# Substitutions in a minibinder directed at ribonuclease H

Target, ribonuclease H: MSESRSMVEIFSDGACSGNPGPGGFGTLLRCGERVRELSGFDPETTNNRMELLGAIAGLEALTRPCRVRLTTDSQYVCKGMTEWIHGWQKKGWKNSKKEDVANRDLWERLLVLVSKHEVSWHWVRGHAGHAENERCDELARQAIADGCSSVV

Starting binder, 69 residues: MSRRERRELLRLARRAVLRHLRRKGYDPDDIYISDDLERDERGRPYVHAIGLVGDQLFHFRIPVRRLRQ

The target site comprises helical residues, including N48, Q75, Y76, K79, E83, W84 and W88, and a loop running through N95, S96 and K97. The starting binder lays Y32, I50, L52 and L57 from its three strands against the helices. Its D27, D29 and D30 meet the target loop, while its D55 reaches N48.

All structures and binding outcomes here come from computational prediction, and none has been measured experimentally. Each mutant is made from, and compared with, the current lead, initially the starting binder.

## 1. L57V

L57V is predicted to weaken binding greatly. The binder's L57, on the third strand, rests against target Q75, Y76 and W84, whereas the mutant cannot be placed reliably. Valine is shorter and branches nearer the backbone, so it probably fails to reach this largely aromatic surface. The starting binder remains the current lead.

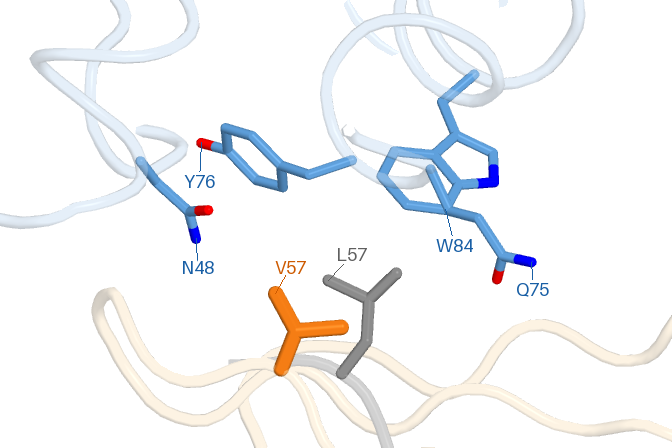
L57V near target Q75, Y76 and W84, with the old side chain gray, the new one orange and target residues blue. These views use one predicted model apiece and draw its polar contacts as dashes; the text follows the consensus of the predictions, so the two can differ.

## 2. I50V and D55Y

With I50V and D55Y together, computed binding goes down sharply, and the pair is dropped. In the current lead, I50 on the second strand lies against target K79 and W84, and loop residue D55 touches N48 and Y76, hydrogen-bonding to N48 through its backbone. The mutant has no dependable pose. Lost packing at 50 or crowding at 55 could be responsible.

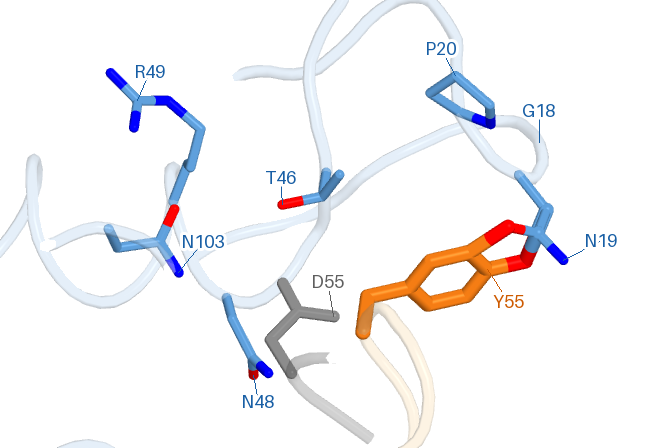
D55Y among target residues including T46, N48 and N103.

## 3. E41S

E41S leaves computed binding about the same and is not kept. Neither glutamate nor serine makes lasting target contact from this binder loop, which probably explains the indifference.

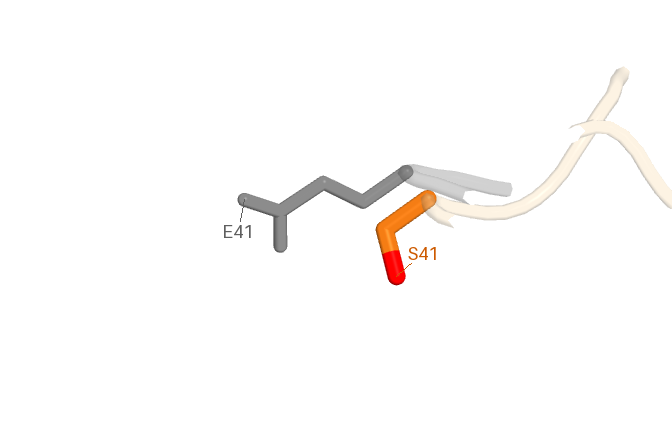
E41S, with no target residue close enough to draw.

## 4. Y32G

Y32G is predicted to strengthen binding, and the mutant becomes the current lead. Tyrosine on the first strand packs against target W84 and hydrogen-bonds to W88, while glycine only grazes W84.

The binder shifts, however. Its I33 gains a backbone hydrogen bond to W84, D27 hydrogen-bonds to S96, and D30 settles against S96, while D27 and D29 give up their salt bridges to target K97. The benefit may come from this new seating more than from glycine itself.

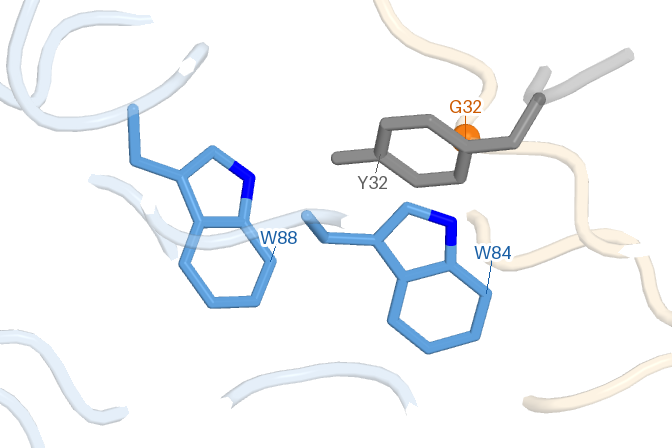
Y32G beside target W84 and W88.

## 5. S34L and L52D

Computed binding goes down steeply with S34L and L52D, so neither is retained. In the current lead, S34 on the first strand hydrogen-bonds to target K79 and E83, and L52 on the second packs against Y76, W84 and W88. The mutant's placement is uncertain. Leucine cannot make serine's side-chain hydrogen bonds, and aspartate puts a charge among aromatic rings; either could be costly.

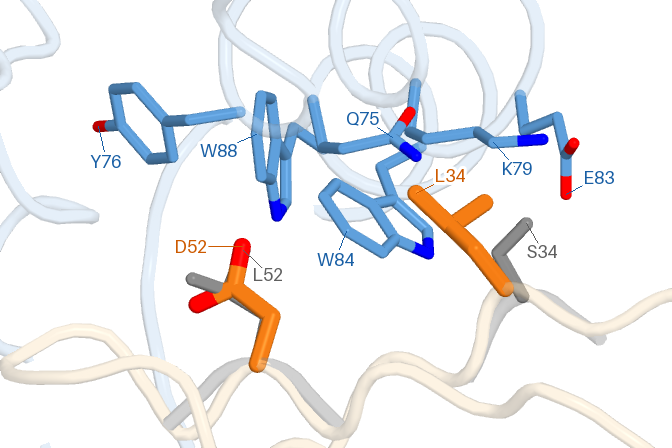
S34L and L52D laid onto the earlier design's pose, near target Y76, K79, E83, W84 and W88.

## 6. S34E

S34E is predicted to weaken binding and is set aside. Glutamate hydrogen-bonds to target Q75 in place of K79 and E83, and the binder moves. A new salt bridge between binder R14 and E83 comes with the loss of D30's hydrogen bonds to S96. The longer, charged side chain seems unable to take serine's place.

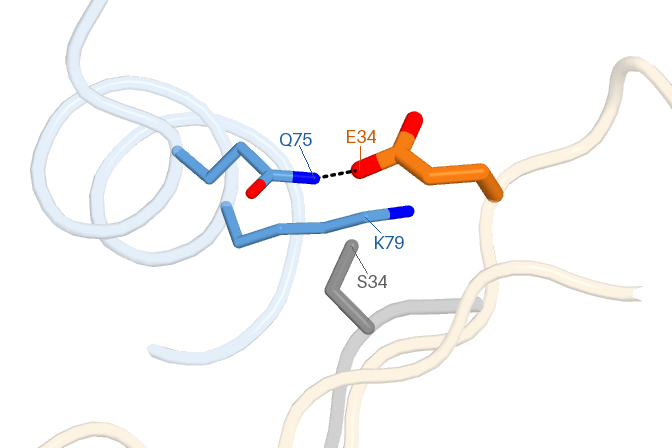
S34E near target Q75 and K79, with the old binder laid onto the new pose.

## 7. D30R

For D30R, computed binding goes down by a wide margin, and the current lead stands. The binder's loop aspartate hydrogen-bonds to both the backbone and side chain of target S96; with arginine, no reliable pose emerges. Arginine is a poor substitute for a short hydrogen-bond acceptor, and it may also be repelled by target K97.

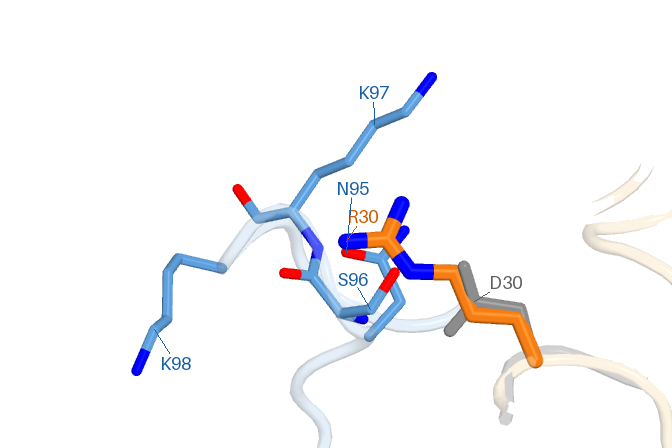
D30R laid onto the earlier design's pose, near target N95, S96, K97 and K98.

## 8. D29E and D35L

With D29E and D35L, computed binding goes up, and both pass into the current lead. Loop residue 29 brushes target K91 before the substitution, and K91 and S96 afterwards. On the first strand, D35 has no stable contact, while leucine just reaches target E83. Binder I50 also gains packing against K79. Removing a negative charge near E83 may help, but these light contacts do not establish which substitution matters.

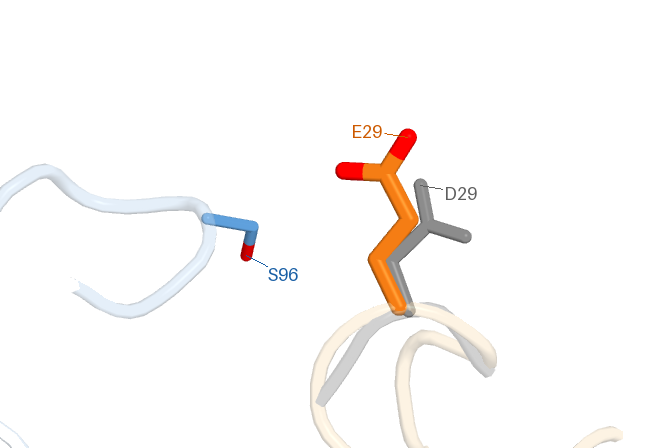
D29E beside target S96.

## 9. L10F

Computed binding is essentially unchanged by L10F, which is not carried forward. This position in the binder's first helix makes no persistent target contact with either side chain.

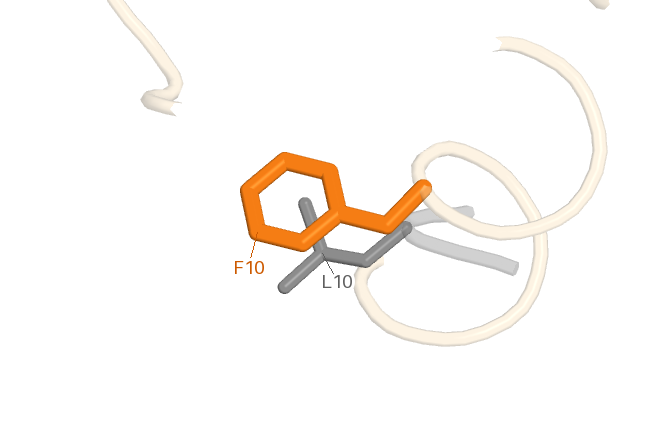
L10F, with no target residue within drawing distance.

## 10. L9V and G32Y

L9V and G32Y together are predicted to strengthen binding, giving a new current lead. Helix position 9 stays out of steady contact with the target. Where glycine only skims target W84, the restored tyrosine packs against W84, G87 and W88.

That added packing is the likelier cause, although L9V is not tested alone. Since removing this same tyrosine helps in mutant 4, its value appears to depend on the binder's seating and surrounding sequence.

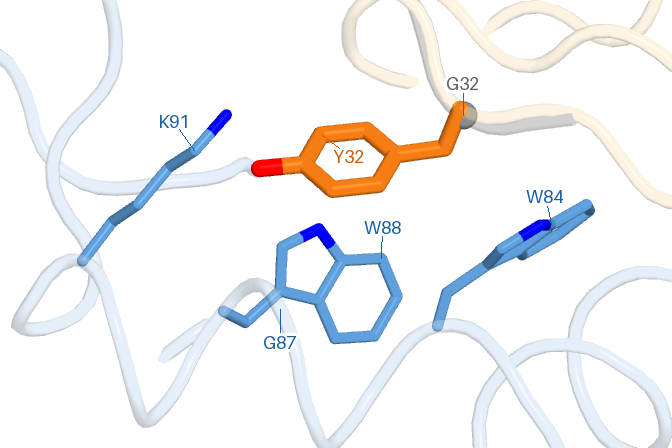
G32Y beside target W84, G87, W88 and K91.

## 11. D30N and D55T

The combination of D30N and D55T is predicted to weaken binding severely and is discarded. Binder D30 hydrogen-bonds to target S96, and D55 now does so to both N48 and N103. The mutant cannot be positioned with confidence. Both replacements are polar but neutral, suggesting that at least one position needs the charge or geometry of a carboxylate.

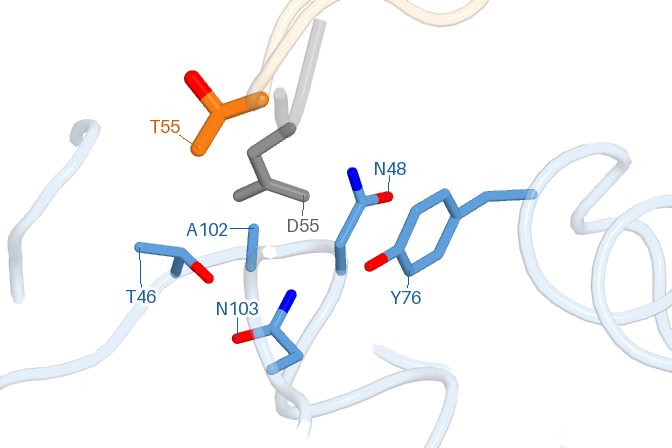
D55T laid onto the earlier design's pose, near target T46, N48, Y76 and N103.

## 12. S34A and D36P

Computed binding goes down heavily with S34A and D36P, leaving the current lead in place. Binder S34 hydrogen-bonds to target K79 and E83, and D36 forms a salt bridge with K79. The mutant, which has no trustworthy pose, lacks both the hydroxyl and the carboxylate. Proline may additionally distort the first strand.

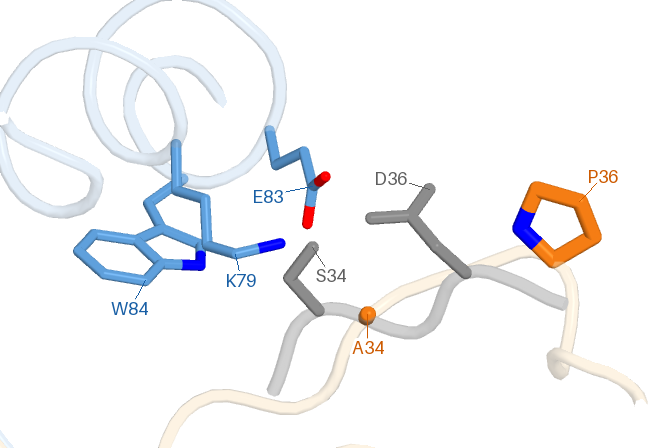
S34A and D36P near target K79, E83 and W84.

## 13. E29Q

E29Q makes no appreciable difference to computed binding and is not adopted. Both residues hydrogen-bond to target K91 through the binder's backbone, which plausibly makes the charge dispensable. Binder Y32 gains a hydrogen bond to K91 without evident benefit.

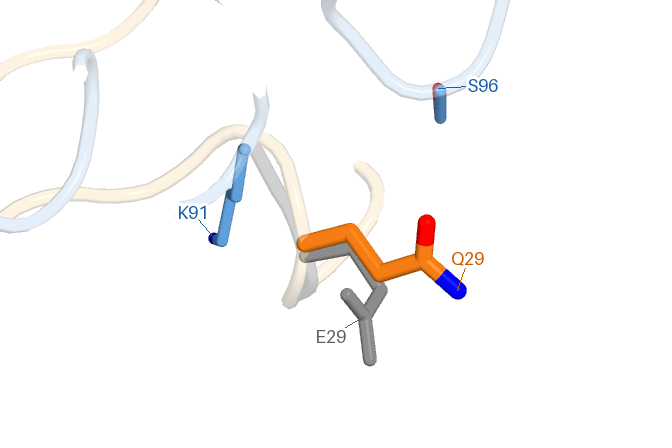
E29Q near target K91 and S96.

## 14. I33M and S34K

I33M with S34K is predicted to weaken binding greatly, and both are dropped. The backbone hydrogen bond from binder residue 33 to target W84 gives way to a glancing contact. Lysine at 34 lies against E83 without serine's hydrogen bonds. The D36 salt bridge to K79 also disappears, as does I50's packing against Q75 and W84. A long, positive side chain beside K79 may unseat the strand, though methionine could contribute.

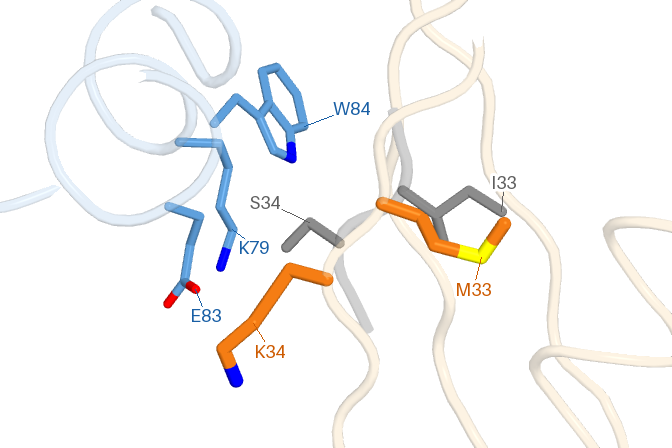
S34K and I33M near target K79, E83 and W84.

## 15. D30M

With D30M, computed binding goes down, and the aspartate stays. Methionine packs against target N95 and K97 but forfeits the hydrogen bonds to S96. Binder E29 loses its bond to K91, and D36 sits close to the like-charged E83. New contacts elsewhere, including a hydrogen bond from D55 to target T46, apparently cannot compensate.

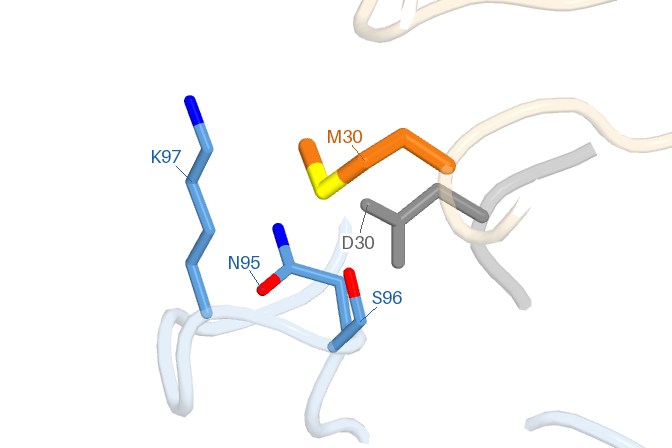
D30M beside target N95, S96 and K97.

## 16. Y32W and I50T

Y32W and I50T bring a large fall in computed binding and are not retained. The pose shifts, so that residue 32 leaves target W84, G87 and W88 for K79 and T82. Residue 50 exchanges its packing against Q75, K79 and W84 for a faint contact with T82. Tryptophan may be too bulky, or threonine too small and polar, to preserve the fit.

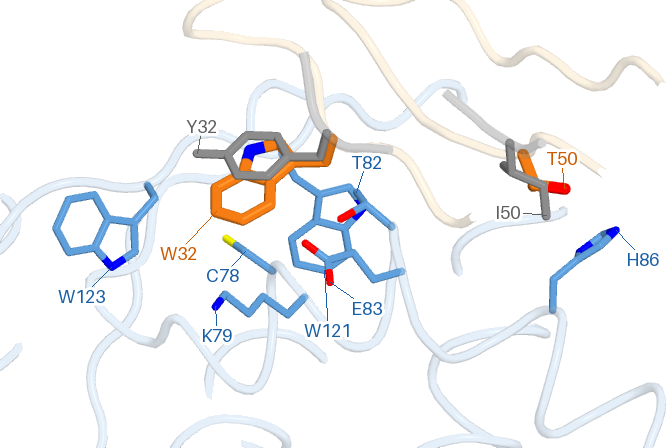
Y32W and I50T near target K79, T82, E83 and H86, with the old binder laid onto the new pose.

## 17. E29D and F58Y

Computed binding holds roughly level with E29D and F58Y, so the current lead is unchanged. Residue 29 keeps its backbone hydrogen bond to target K91, and neither ring at 58, on the third strand, engages the target steadily. Tolerance of aspartate hints that D35L matters more than D29E in mutant 8.

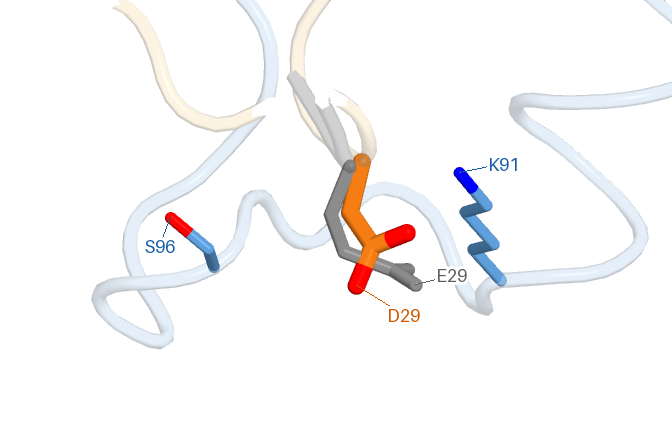
E29D near target K91 and S96.

## The resulting design

The best design overall is mutant 10: MSRRERREVLRLARRAVLRHLRRKGYDPEDIYISLDLERDERGRPYVHAIGLVGDQLFHFRIPVRRLRQ

It differs from the start by L9V, D29E and D35L, with Y32 removed and then restored. Its predicted binding is far stronger, and its interface is modelled with confidence.

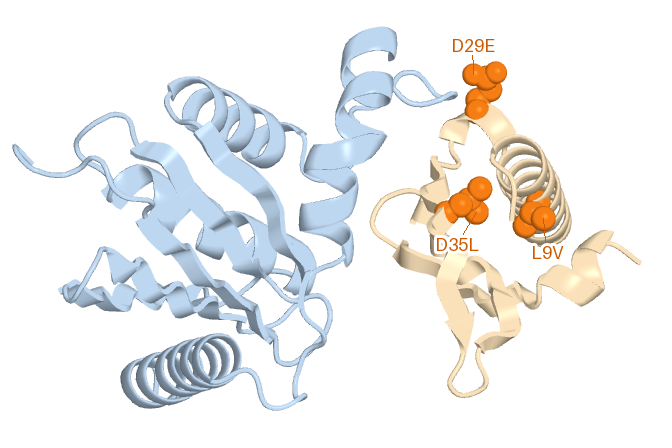
The final complex, with the target pale blue, the binder pale orange and side chains that differ from the start as orange spheres.

The predictions favor hydrophobic coverage of target Y76, W84 and W88 by binder Y32, I50, L52 and L57, with the backbone of I33 hydrogen-bonded to W84. Leucine at 57 is preferred to valine, while tyrosine at 32 appears useful in the final seating. Around this patch, they favor short polar side chains: D30 for target S96, S34 for K79 and E83, D36 for K79, and D55 for N48 and N103. Positions 10, 29, 41 and 58 tolerate the substitutions tried.

The clearest things to avoid are shortening L57, replacing D30 with arginine or methionine, and placing glutamate at 34. Smaller residues at 50, a charge at 52, tryptophan at 32 and replacements of I33, D36 or D55 also accompany weaker predicted binding, but only in pairs, so their individual costs remain uncertain.